# Refining a minibinder against a HicB family antitoxin

The surface this binder covers has two main parts: a helix carrying aromatic and other nonpolar side chains among charged ones, and a neighboring β-strand with the loop that leads into it. It belongs to a bacterial HicB family antitoxin, from a toxin-antitoxin system. Every structure and outcome here is computed by a predictive model, and no binding has been measured.

Target sequence: MNTMTLDGFTAIITYDPDKDWFRGVIQGLNGTADFHGRSPEELRREFKASLDFFRAMCEKHGRPVRKPASGKFMVLMSPELHELAATAAQAEGTSLNALVERAIRHELSGH

Starting minibinder, 79 residues: DEEEVEKIIGNMGSAILEEDFEKGISPDMEPYERSLKRFKNNPDPYEVFEEQVKKRFGEEEAKKIMKRLKRKLRRLKRR

Predicted starting complex, target first:
């Protein structure tokens, strides 16, 4: 996955073969903002411009820039995996929630 | 010129707040058209866009960009 970072925000970069350019979509916003460019330099410039516009919109409307996360979500998995995870959590003396959080942190720290 | 202005509008003006989704404005929409639809229905994004364009390109270039945007918006009102 190709990404670009600015001011603590991450944009996912994808190639658009029809336009022969790259599209960046800024992540974690209380809305959506994207940008386009044909070079890394142009993409960084357009990233800043798009983010600045979104920030200005948020300021004018009294909205937070980042999308709030509750920290709660529903996870669906196979009954077999669920049983294995619950058993492993018990064996470690931890909760299933703690095991899942640790697994997610491990997956995100790879590299 | 016209292609360059369209790109600027699509890149800088395409941002939408979460509340805009219910106004028929989708992130899957082509960025330039998304920007035009948002500006057509809402004066606040238009004002913010103008200020940001002035900061980025200067007042003279911003006038050209805003003139083109206003022309496009007038066409859309006829629908």
């Amino acid at each position: 996955m190709n990404t670009m970072t600015l001011d603590g925000f991450t944009a996912i970069i994808t190639y658009d073969p029809d336009k022969d350019w790259f599209r960046g979509v800024i992540q974690g916003l209380n809305g959506t903002a994207d940008f386009h460019g044909r070079s890394p330099e142009e993409l960084r410039r357009e990233f800043k411009a798009s983010l600045d516009f979104f920030r200005a919109m948020c300021e004018k409307h009294g909205r937070p820039v980042r999308k709030p996360a509750s920290g709660k979500f529903m996870v669906l998995m196979s009954p077999e995996l669920h049983e294995l995870a619950a058993t492993a959590a018990q064996a470690e003396g931890t909760s299933l929630n703690a095991l899942v959080e640790r697994a997610i942190r491990h997956e995100l720290s790879g590299h | 010129d016209e292609e360059e202005v369209e790109k600027i509008i699509g890149n800088m003006g395409s941002a939408i707040l979460e509340e805009d989704f219910e106004k028929g404005i989708s992130p899957d929409m082509e960025p330039y058209e998304r920007s035009l639809k948002r500006f057509k229905n809402n004066p606040d994004p238009y004002e913010v866009f103008e200020e940001q364009v002035k900061k980025r390109f200067g007042e003279e270039e911003a006038k050209k960009i805003m003139k083109r945007l206003k022309r496009k918006l007038r066409r859309l009102k006829r629908r």

Each design adds one or two substitutions to the running best and is compared with it. Substitutions always refer to the binder.

## The binder's second helix and the start of its third

The first design, K40A, comes out ahead in the prediction and becomes the running best. The model cannot place the starting binder with confidence, so there are no old contacts to compare, and the new A40, in the second helix, makes no steady contact with the target. Alanine favors helices and may steady the binder's own fold, but the interface offers no direct explanation.

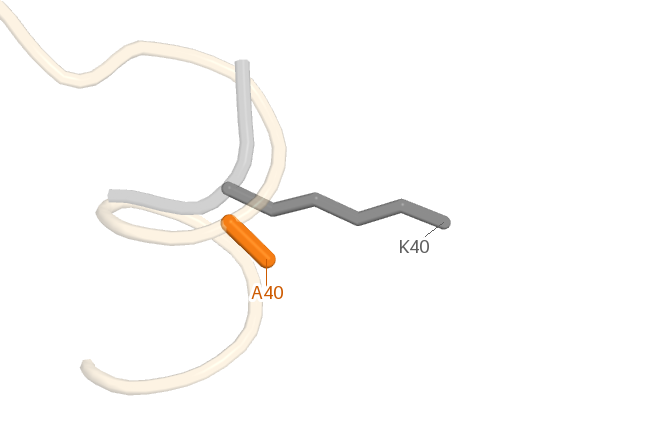
K40A, with no target residue close enough to draw; throughout the close-ups, the old side chain is gray, the new one orange and target residues blue. In every panel, a dashed line is a polar contact in that particular model; a bond that most other predictions lack is treated as absent in the text.

R38Y/P45A is predicted to stabilize the complex, and both substitutions are carried forward. Binder R38 grazed target F53 and M57, whereas the tyrosine grazes only M57. A45, in the third helix, rests on M57 as the proline did.

The larger changes are elsewhere. Binder N11 gains packing on target F35 and a hydrogen bond to E46, and binder L17 reaches target C58. Meanwhile binder P31 leaves target W21, and binder D44 loses its bonds to target K60. Removing a charge beside a nonpolar patch may help the binder settle, though neither substitution can take the credit alone.

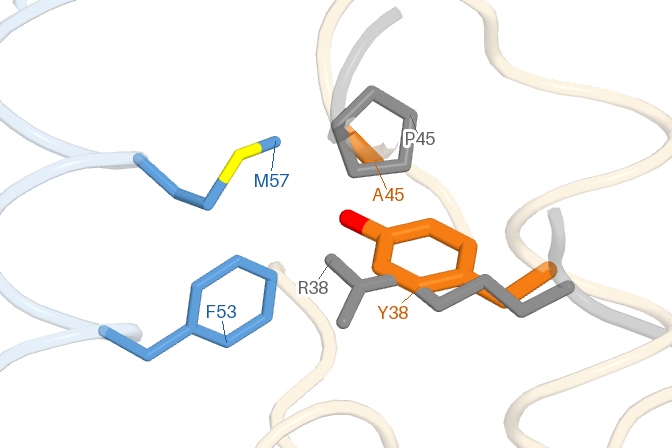
R38Y/P45A beside target F53 and M57.

With N42S, predicted affinity is essentially unchanged, and the running best stays. This loop position goes from no steady contact to a light touch on target M57. Binder N11 gains a backbone hydrogen bond to target S50, while binder V48 and Q52 lose packing on target K60 and A56, respectively. These small shifts may cancel.

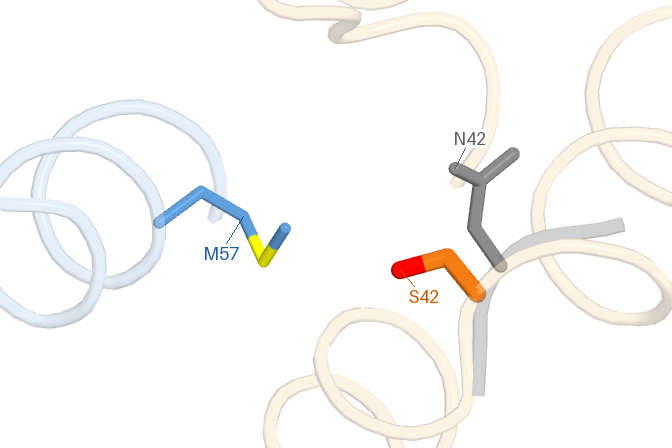
N42S with target M57.

## Across the target's strand and helix

N11S/A15V is predicted to be harmful and is set aside. N11, in the binder's first helix, lay against target F35, H36 and E46, hydrogen bonding to E46 and to both the side chain and backbone of H36. The shorter serine only brushes E46. In the loop that follows, V15 keeps the alanine's packing on target F53 and F54 but loses A33, and binder L17 comes away from target M57, C58 and H61. The lost hydrogen bonds are a plausible cause, although the bulkier valine could also be displacing the loop.

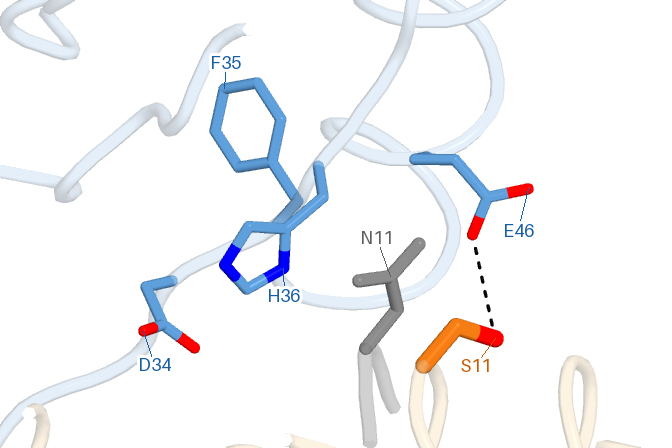
N11S near target D34, F35, H36 and E46.

P27A is predicted to be harmless, with no real gain, and is not adopted. The proline, in a binder loop, only skimmed target R23 and T32, and the alanine has no steady partner. So peripheral a contact seems to count for little.

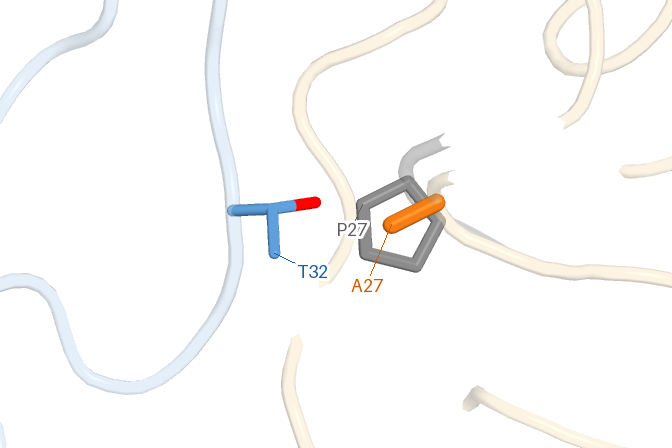
P27A beside target T32.

Predicted affinity is far lower for L17I/R56E, so the running best stands. Isoleucine in the binder's loop packs on the same target residues as leucine: F54, M57, C58 and H61. R56, in the third helix, formed a salt bridge with target E46 and packed on A49, despite lying near the positive R45. Glutamate loses that bridge and makes only glancing contact with target R45, K48 and A49. The charge reversal is the likelier cause, but a cost from isoleucine's different shape cannot be excluded.

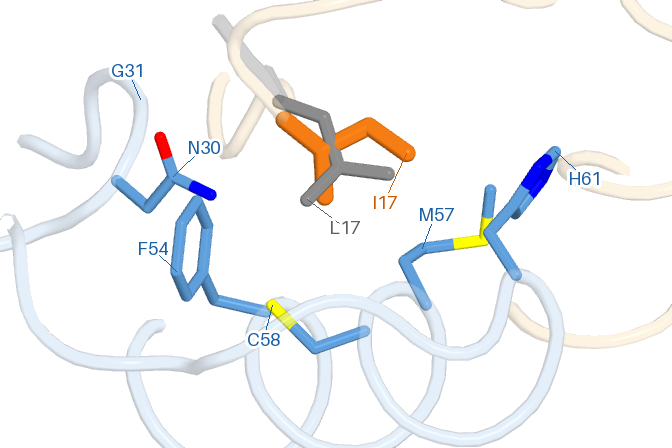
L17I among target N30, G31, F54, M57, C58 and H61.

N11Q comes out behind in the prediction and is dropped. Glutamine still packs on target E46 and finds a hydrogen bond to E42, but it gives up the asparagine's packing on F35 and its hydrogen bonds to H36 and E46. Nearby, binder S14 loses a hydrogen bond to target D34. The amide is the same, only one carbon farther out, which suggests that reach matters here as well as chemistry. That reading also fits the bonds lost with the shorter serine.

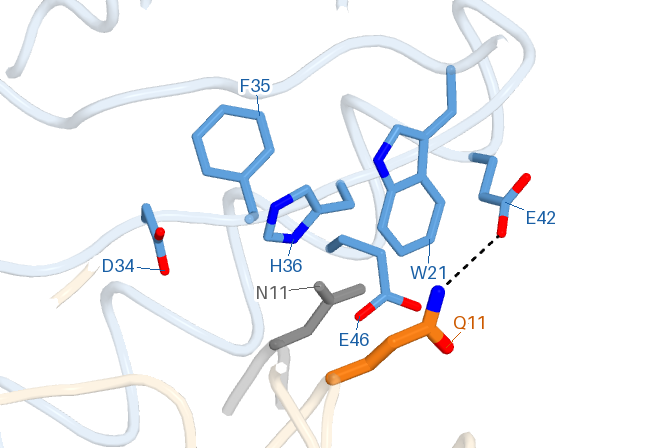
N11Q with target W21, D34, F35, H36, E42 and E46.

Q52K is predicted to destabilize the complex, and glutamine is retained. From the third helix, Q52 packed on target F53 and A56, while lysine makes only faint contact with these and with target D52. Binder V48 also slips off A56, and binder S14 loses its hydrogen bonds to target D34. A positive charge might seem to suit the nearby aspartate, but no salt bridge appears, and the neutral amide seems to fit better.

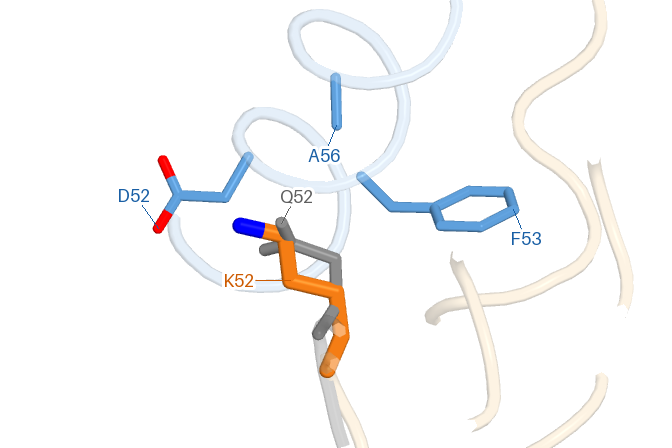
Q52K facing target D52, F53 and A56.

The F39W design has lower predicted affinity and is not kept. F39, in the second helix, packed against target F53, but tryptophan hardly meets it, and binder A15 loses its contact with target A33. The larger ring probably cannot take up the same position, so extra nonpolar area brings no extra packing.

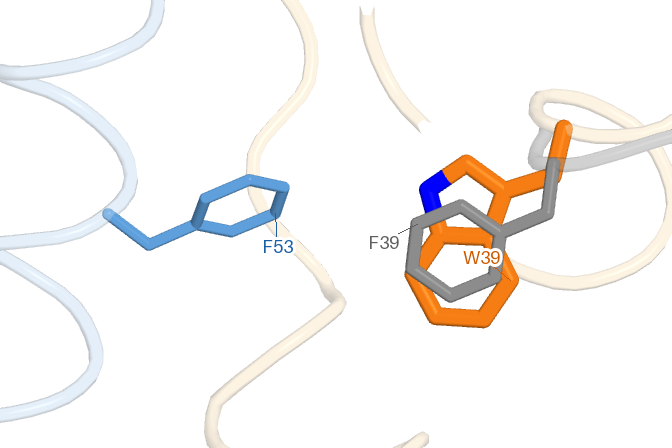
F39W next to target F53.

## The loop after the binder's first helix and its surroundings

E18H is predicted to be harmful, leaving the running best as it is. Both residues make a backbone-to-backbone hydrogen bond with target N30, but only glutamate also packs against it. That lost packing may explain the drop, since a side chain can matter even where the backbone supplies the hydrogen bond.

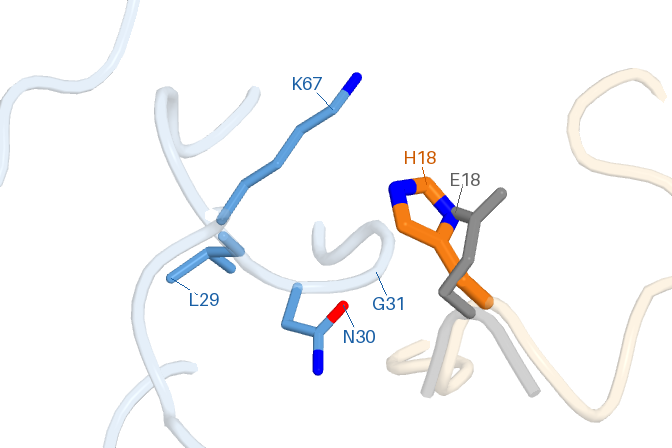
E18H with target L29, N30, G31 and K67.

L17P comes out far ahead in the prediction and becomes the running best. Proline keeps the leucine's packing on target F54, M57 and C58, giving up H61. Elsewhere, binder E3 gains a salt bridge to target R38, binder K7 no longer sits by that like charge, and binder N11 adds a backbone hydrogen bond to target S50. Against this, binder A15 and V48 lose packing on target F53 and A56, respectively, and binder E4 nears the like-charged target E42.

Leucine, isoleucine and proline all reach the same nonpolar patch, so coverage alone does not explain the gain. Proline's ring restricts the backbone and may hold the loop in a shape that suits the target.

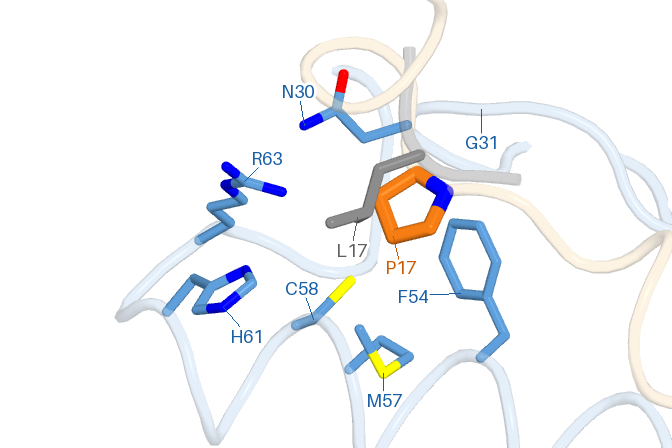
L17P among target N30, G31, F54, M57, C58, H61 and R63.

For I16V, predicted affinity is lower, and isoleucine stays. The backbone hydrogen bond to target T32 survives, but the first helix rearranges its contacts: binder E3 loses its bridge to target R38 and binder K7 leaves target W21, while binder N11 and S14 gain backbone bonds to the target's strand. The local contacts do not show why one methyl group matters.

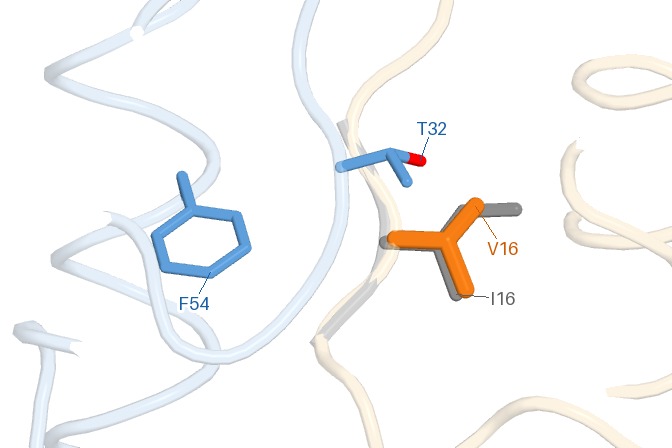
I16V near target T32 and F54.

R34K/F49R is predicted to destabilize the complex severely and is discarded. Binder R34, in the second helix, formed a salt bridge with target D34. Lysine loses it and sits near the positive target R23 instead. In the third helix, R49 packs on target F53 more than the phenylalanine did, but brings a charge to a nonpolar area and may support the binder's fold less well. The bridge from binder E3 to target R38 also goes. Either substitution could be responsible, and new backbone bonds to the strand do not compensate.

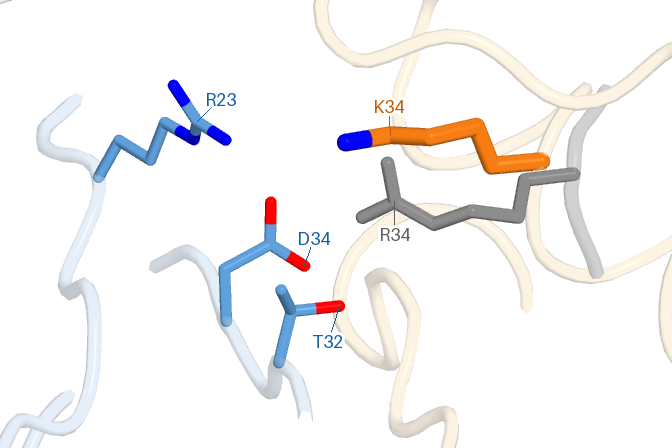
R34K with target R23, T32 and D34.

G13A falls behind in the prediction and is not carried forward. Glycine, near the end of the first helix, scarcely touched target F53, and alanine now packs on it. However, binder M12 and F39 both lose their packing on that ring, and binder E3 loses its salt bridge. The added methyl seems to act as a wedge that keeps larger side chains away.

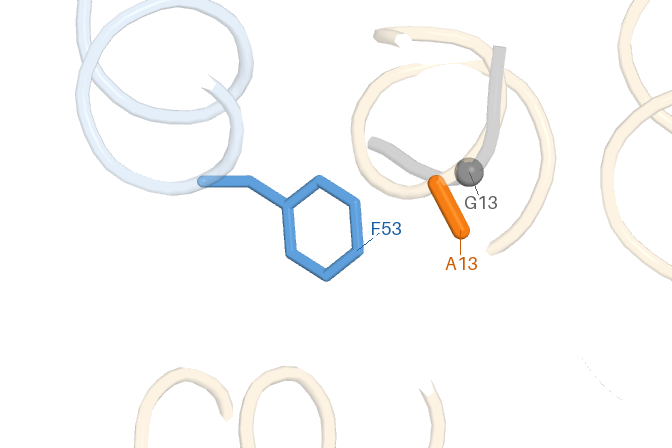
G13A beside target F53.

S14P/I16V is predicted to be very harmful, so the running best holds. Binder S14 hydrogen bonded to the backbone of target D34, whereas proline has no hydrogen bond donor and only grazes target T32, A33 and D34. V16 again keeps the backbone bond to T32, but binder A15 leaves target A33, and binder E3 and N11 lose their bonds to target R38 and S50. Because I16V alone costs less in the prediction, the proline probably adds a penalty of its own.

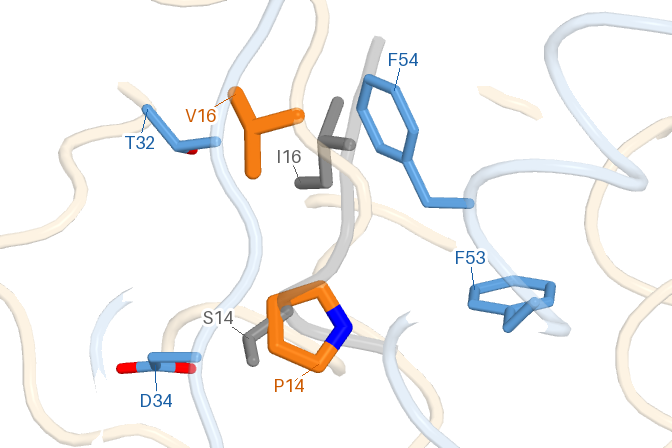
S14P/I16V with target T32, D34, F53 and F54.

A15Y/D20Q gives much lower predicted affinity and is set aside. Binder A15 fitted against target A33 and F54. Tyrosine packs on F53, F54 and M57 but leaves A33, as valine did. Farther along the loop, Q20 loses the aspartate's salt bridge to target R63 and finds no steady partner. Crowding at position 15 and the missing charge are both plausible causes, and this design cannot separate them.

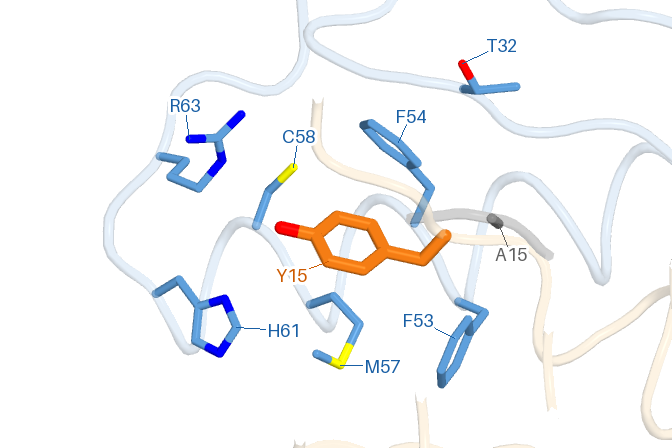
A15Y among target T32, F53, F54, M57, C58, H61 and R63.

## The whole interface

The best design overall carries L17P/R38Y/K40A/P45A. It comes out far ahead of the start in the prediction, and its modelled interface is confident.

Final sequence: DEEEVEKIIGNMGSAIPEEDFEKGISPDMEPYERSLKYFANNPDAYEVFEEQVKKRFGEEEAKKIMKRLKRKLRRLKRR

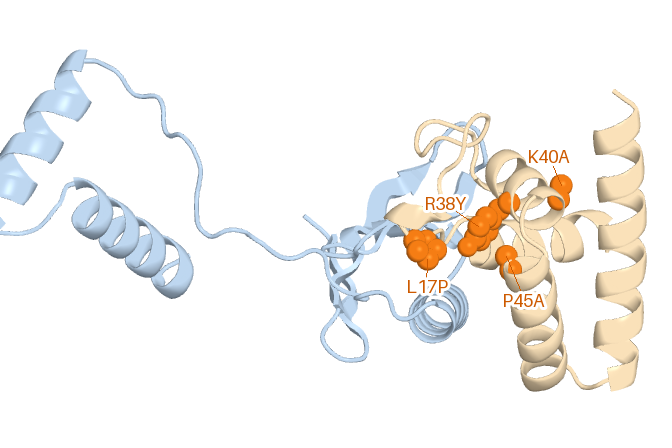
The final complex, with the target pale blue, the binder pale orange and side chains that differ from the start as orange spheres.

The predictions favor close nonpolar packing on the target's helix. Binder M12, Y38, F39 and V48 gather around target F53, binder A45 lies on target M57, and binder P17 covers target F54, M57 and C58. Space appears tight, favoring glycine at binder position 13, phenylalanine at 39 and, less certainly, alanine at 15. The neutral Q52 of the binder adds hydrogen bonds to this helix's backbone.

Along the target's strand and loop, the predictions favor precisely placed hydrogen bonds: an asparagine at binder position 11 linking target H36 and E46, a serine at 14 for the backbone of target D34, and the backbones of binder I16 and E18 paired with target T32 and N30. Both of those loop side chains fare better than the replacements tried.

Complementary charges surround this center, with binder E3, K7, D20, R34, E47 and R56 meeting target R38, E42, R63, D34, K60 and E46, respectively. None of these bridges is tested in isolation, but the designs that replace D20, R34 or R56 all fall far behind in the prediction. The changes to avoid, as modelled, are added bulk near target F53, a different reach at binder position 11, proline at 14 and the loss of paired charges.